Interface edits in a minibinder against a bacterial plasmid stabilization system protein

Target sequence: MAENKRYKVIVSDRAKRMLGTHIRFMAQVNKEATAAKKKDIITAMRSLCQMPQRLPLFKELYITPNKYHKMFLEKWYLVLYQIQDDTVYVDYILDCRKDYSWLIR

Starting binder, 86 residues: NNLSEEQIIRLLLLSQILLAEAQDRGNDKALVQQAIDTLRFAFERADKPSQIAFIIYYLRYALDTGVLDEDAKKEVEALLKEAESQ

The binder meets the plasmid stabilization system protein with helices 1 and 3. Helix 1 runs across target strand residues Y92, L94 and D95, with target E60 and Y62 on a neighboring loop and target R14, R17 and M18 on a helix. Binder helix 3 faces target T21, H22, F25, D95 and R97. All structures and outcomes here come from computation, and no affinity has been measured. Each round edits the template, meaning the best design so far, and is judged against it.

1. D24E+Y57Q, when placed in the template, unfavorably shifts predicted binding. In the template, binder D24 forms salt bridges with target R14 and R17, while binder Y57 lies against target F25 and R97 and hydrogen-bonds to D95. The variant has no reliable pose, and the loss cannot be assigned to either edit. Both are dropped.

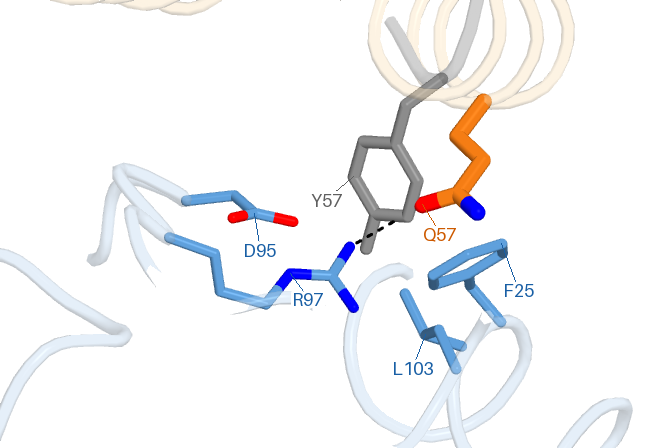
Y57Q beside target F25, D95, R97 and L103, with the old side chain in gray, the new one in orange and target residues in blue. Dashes in these pictures mark polar contacts in a single prediction; the discussion ignores those that don't recur across predictions.

2. A20L greatly weakens predicted binding. Binder A20, on helix 1, nestles among target R14, M18 and Y92. A branched leucine may fit poorly among them, but the variant's placement is too uncertain to confirm this. The template keeps alanine.

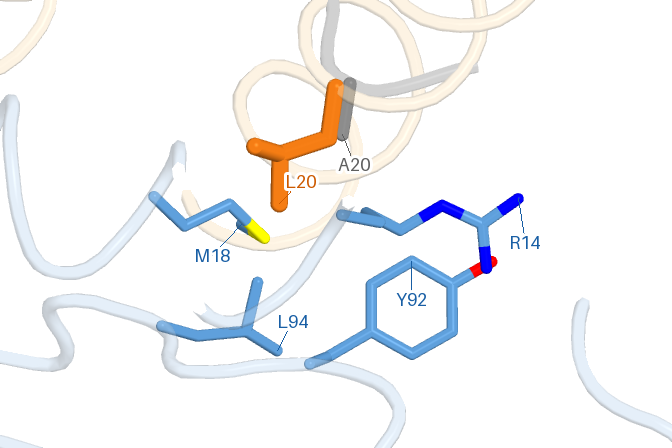
A20L, laid onto the earlier design's pose, with target R14, M18, Y92 and L94.

3. When L13P+D64S is modeled, the complex is essentially unaffected. Proline keeps the leucine's contacts with target L94 and C96, although it usually strains a helix. On binder helix 3, serine only grazes the target, and the backbone hydrogen bond between binder D64 and target R24 disappears. Neither edit is kept.

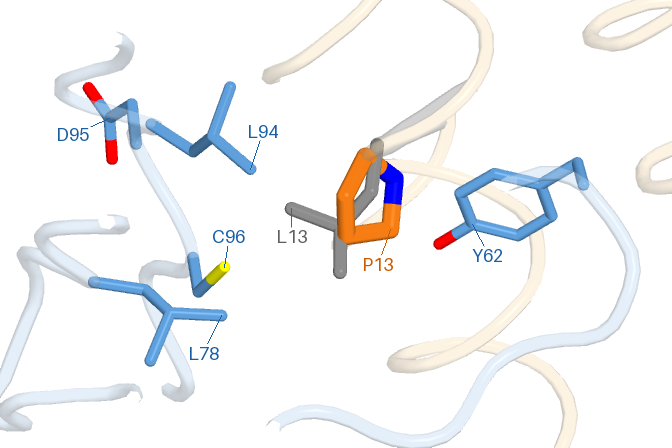
L13P with target Y62, L78, L94, D95 and C96.

4. Placing Q16I in the template shifts predicted binding sharply for the worse. Binder Q16, on helix 1, rests on target L94 and D95 and hydrogen-bonds to the D95 backbone. No dependable pose emerges for the variant. One plausible cause is that isoleucine puts a nonpolar group against polar backbone atoms that it cannot satisfy. Glutamine stays.

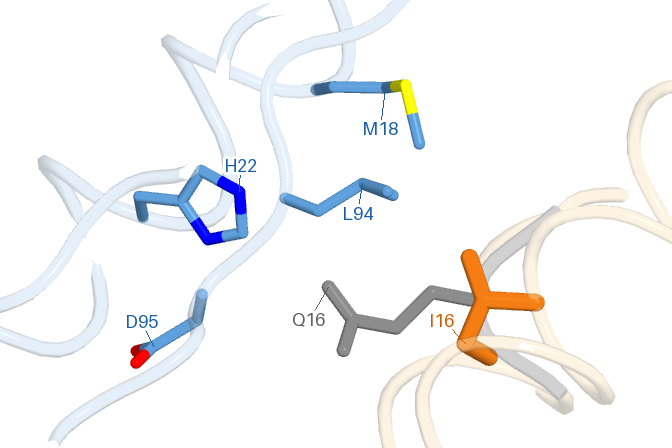
Q16I with target M18, H22, L94 and D95.

5. L14M+F54I has almost no effect on predicted binding. Methionine touches target Y62 as leucine does. Isoleucine merely brushes target R97, whereas the phenylalanine ring covers R97 and Y100. Binder L18 gains contact with target Y62, and binder R10 loses its backbone hydrogen bond to that residue. The ring appears dispensable here, and the template is unchanged.

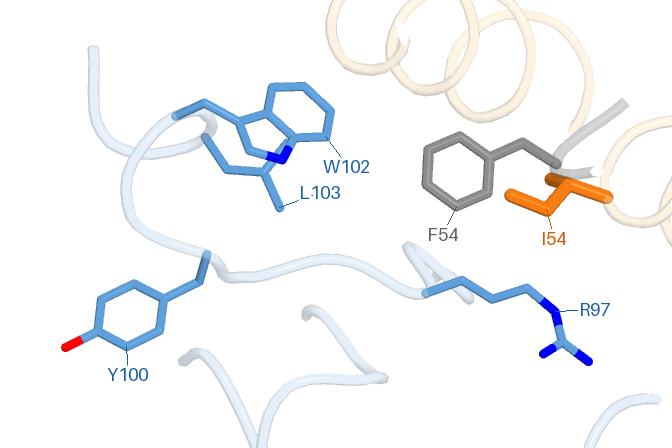
F54I with target R97, Y100, W102 and L103.

6. With Y61H, the modeled complex is about as stable as before. The tyrosine on binder helix 3 leans on target T21 and H22, whereas histidine hydrogen-bonds to H22 and contacts F25. Elsewhere, binder I9 reaches target W102, but binder E21 loses its salt bridge to target R14. Gains and losses may cancel, and the edit is not retained.

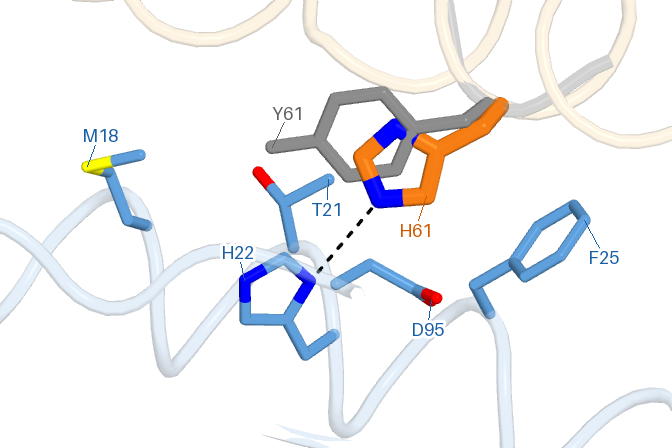
Y61H with target M18, T21, H22, F25 and D95.

7. Q16L+I17Y produces a large unfavorable shift in predicted binding. It replaces the glutamine that bonds to the target D95 backbone and the isoleucine seated against target Y62, Y92 and L94. The variant cannot be placed with confidence. Lost polarity at position 16, added bulk at 17, or both could be responsible, and the pair is discarded.

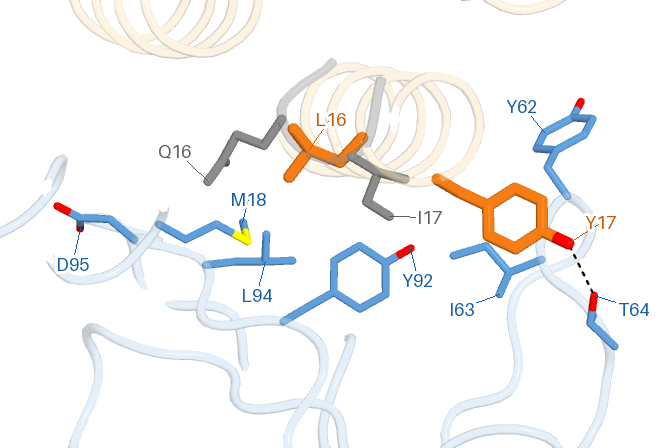
Q16L+I17Y with target M18, Y62, Y92, L94 and D95.

8. Q16N+D64M makes little difference to predicted binding. The shorter asparagine gives up the hydrogen bond to the target D95 backbone and only skims M18 and L94. Methionine preserves the backbone bond with target R24 and adds packing against R24 and F25. Compared with round 4, this suggests that polarity at position 16 matters more than that particular hydrogen bond, although methionine may be compensating. The template stands.

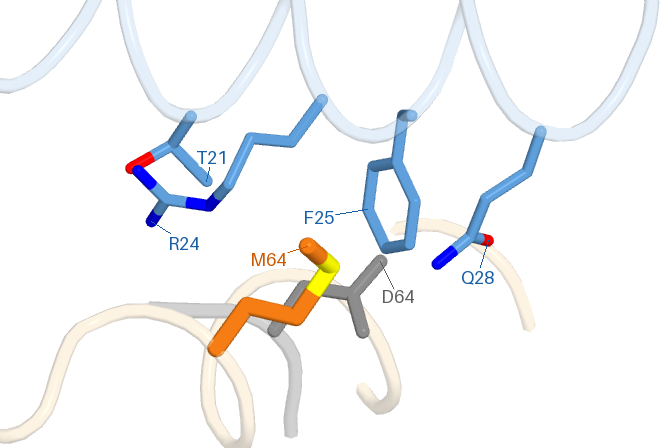
D64M with target T21, R24, F25 and Q28.

9. When D64K is modeled, the complex is largely unaffected. Lysine lies against target F25 and gives up the backbone bond with R24, while binder E21 loses its salt bridge to target R14. Since even charge reversal is tolerated, binder position 64 seems to impose few demands. The edit is set aside.

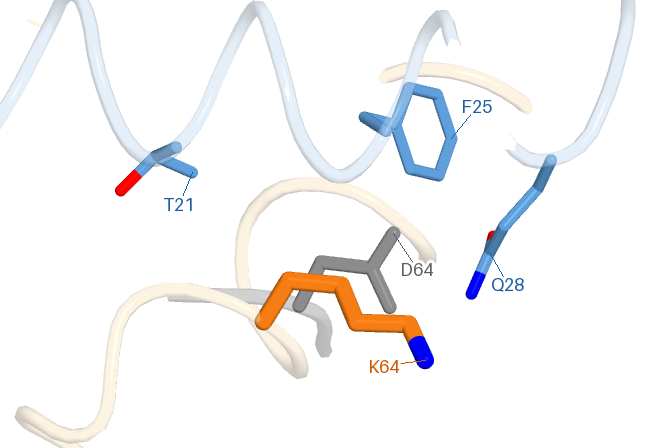
D64K with target T21, F25 and Q28.

10. D24V, placed in the template, shifts predicted binding unfavorably. Valine removes the helix 1 carboxylate that pairs with target R14 and R17. Lost charge complementarity is the likely cause, though there is no trustworthy pose to show it. Aspartate is retained.

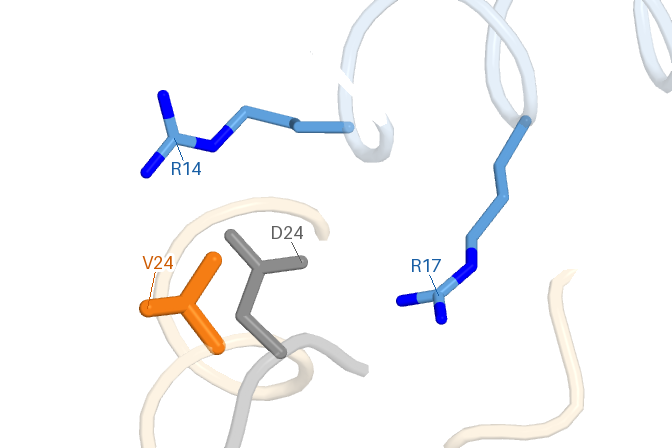
D24V with target R14 and R17.

11. L14R improves predicted binding. The new arginine on binder helix 1 rests on target Y62, as the leucine does. Binder I9 and R10 gain contact with target W102, while binder E21 loses its salt bridge to target R14. Arginine can interact favorably with an aromatic ring while remaining hydrated, which may suit this loop, but the contacts alone do not settle the cause. L14R enters the template.

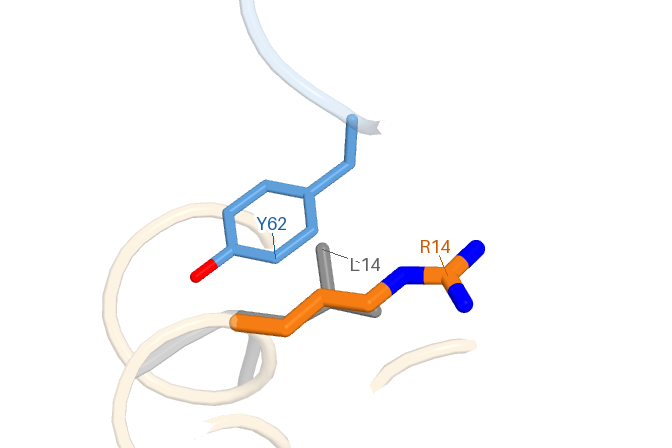
L14R with target Y62.

12. When E21D+Y61R is modeled, the complex is stabilized. Aspartate keeps the glutamate's hydrogen bond to target Y92, settles against that ring and restores the salt bridge to target R14. Binder Y61 only packs against target T21, H22 and F25, whereas arginine contacts H22 and F25, hydrogen-bonds to H22 and forms a salt bridge with D95. Binder Y58 loses a hydrogen bond to target D95. The new charge pairs plausibly outweigh that loss, although their separate shares are unknown. Both edits are carried forward.

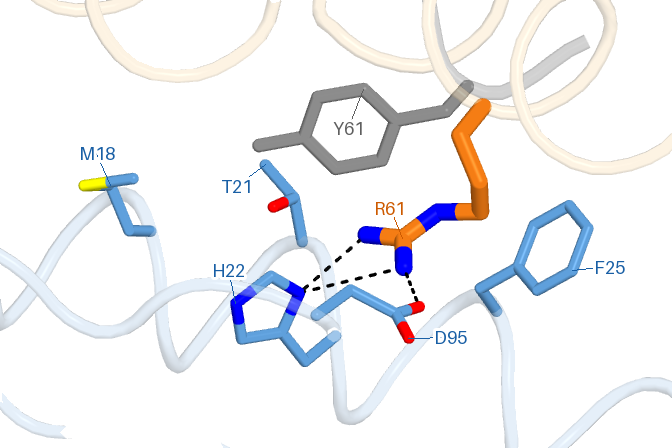
Y61R with target M18, T21, H22, F25 and D95.

13. F54W+Y57K leaves predicted binding roughly where it is. Binder F54 contacts target K98 in this template, and tryptophan does the same. Lysine trades the tyrosine's packing and hydrogen bond for a salt bridge with target D95, but it also brings positive charge near target R97. Attraction and repulsion may offset each other, and neither edit is adopted.

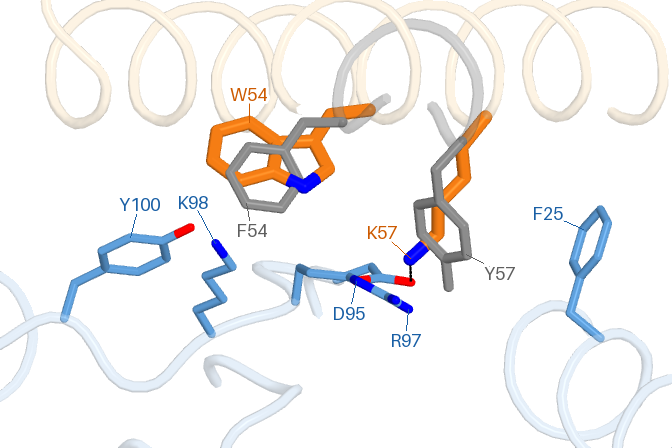
F54W+Y57K with target F25, D95, R97, K98 and Y100.

14. E5V+Y57W has no appreciable effect on predicted binding. Binder E5, early in helix 1, forms a salt bridge with target K98 and a hydrogen bond to Y100, whereas valine finds no lasting partner. Tryptophan loses the tyrosine's bond to target D95 but spreads across F25, Y100 and L103. New nonpolar contact may balance the polar losses. The template remains as it is.

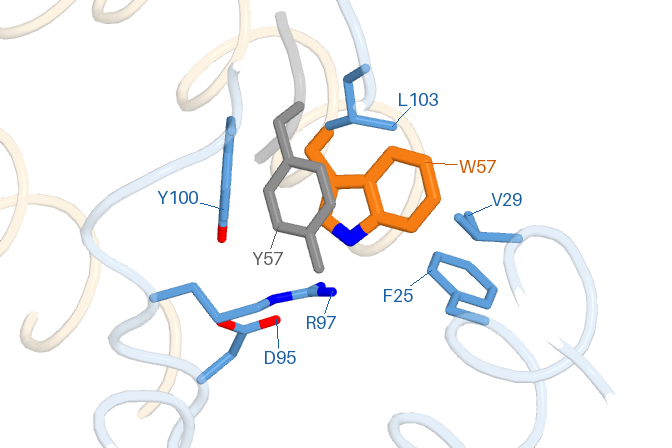
Y57W with target F25, D95, R97, Y100 and L103.

15. With I9M+R60F, the modeled complex becomes more stable. On binder helix 1, methionine contacts target C96 instead of the isoleucine's partners, Y100 and W102. On helix 3, R60 only grazes target F25, and phenylalanine makes no persistent contact. Binder Y58 regains its hydrogen bond to target D95. The gain could reflect the fit of the flexible methionine or an indirect adjustment of helix 3, and the round does not separate them. Both edits join the template.

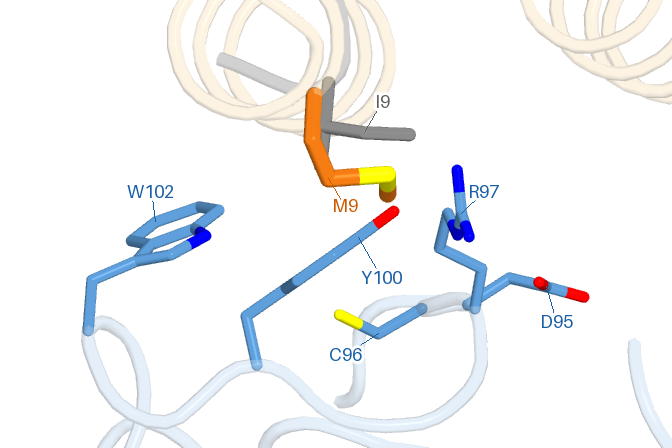
I9M with target D95, C96, R97, Y100 and W102.

16. A20W+Q23W, when placed in the template, leaves predicted binding about level. Binder W20 lies across target R14, R17, M18 and T21, without the alanine's contact with Y92. Binder W23 replaces a hydrogen bond to target R17 with packing against D13, R14 and R17, and binder D24 loses its salt bridge to target R17. Size alone therefore seems not to explain the A20L result, although the template and accompanying edit differ here. The pair is not kept.

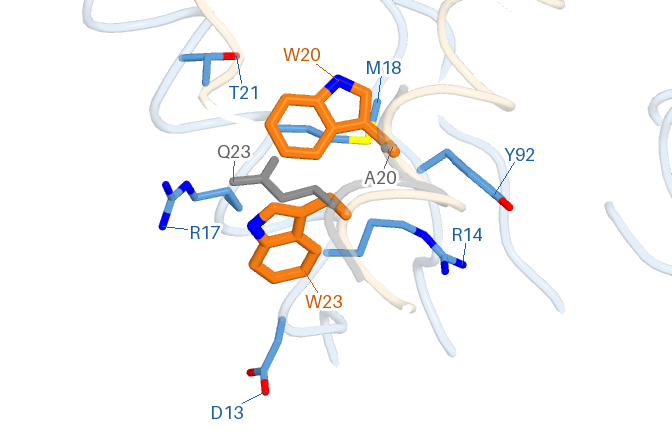
A20W+Q23W with target D13, R14, R17, M18, T21 and Y92.

The best design overall is the template from round 15, which carries I9M+L14R+E21D+R60F+Y61R. Its predicted binding is far better than that of the starting binder, and its interface is modeled with confidence.

Final sequence: NNLSEEQIMRLLLRSQILLADAQDRGNDKALVQQAIDTLRFAFERADKPSQIAFIIYYLFRALDTGVLDEDAKKEVEALLKEAESQ

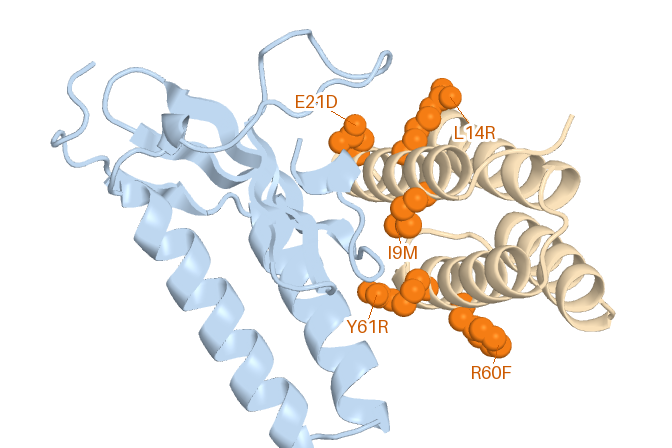
The whole final complex, with the target in pale blue, the binder in pale orange and side chains that differ from the start as orange spheres.

The predictions favor a binder whose helix 1 lays a nonpolar strip (M9, L13, I17 and A20) over target C96, L94, Y92, Y62 and M18. Within that strip they favor a polar side chain at binder position 16, where glutamine reaches the target D95 backbone. Complementary charges flank it, with binder D21 and D24 facing target R14, D24 also reaching target R17, and binder R10 facing target E60. Arginine is preferred to leucine at binder position 14, against target Y62. On helix 3, binder Y57, Y58 and R61 surround target D95 with hydrogen-bond donors and a positive charge, and Y57 and R61 also cover target F25.

Binder positions 54 and 64 accept varied side chains without predicted gain, and position 57 tolerates lysine or tryptophan in the pairs tried. The changes to avoid, according to the predictions, are a branched nonpolar residue at binder position 16, leucine at 20 and valine in place of the acid at 24. I17Y, D24E and Y57Q also warrant caution, although each appears only within an unfavorable pair.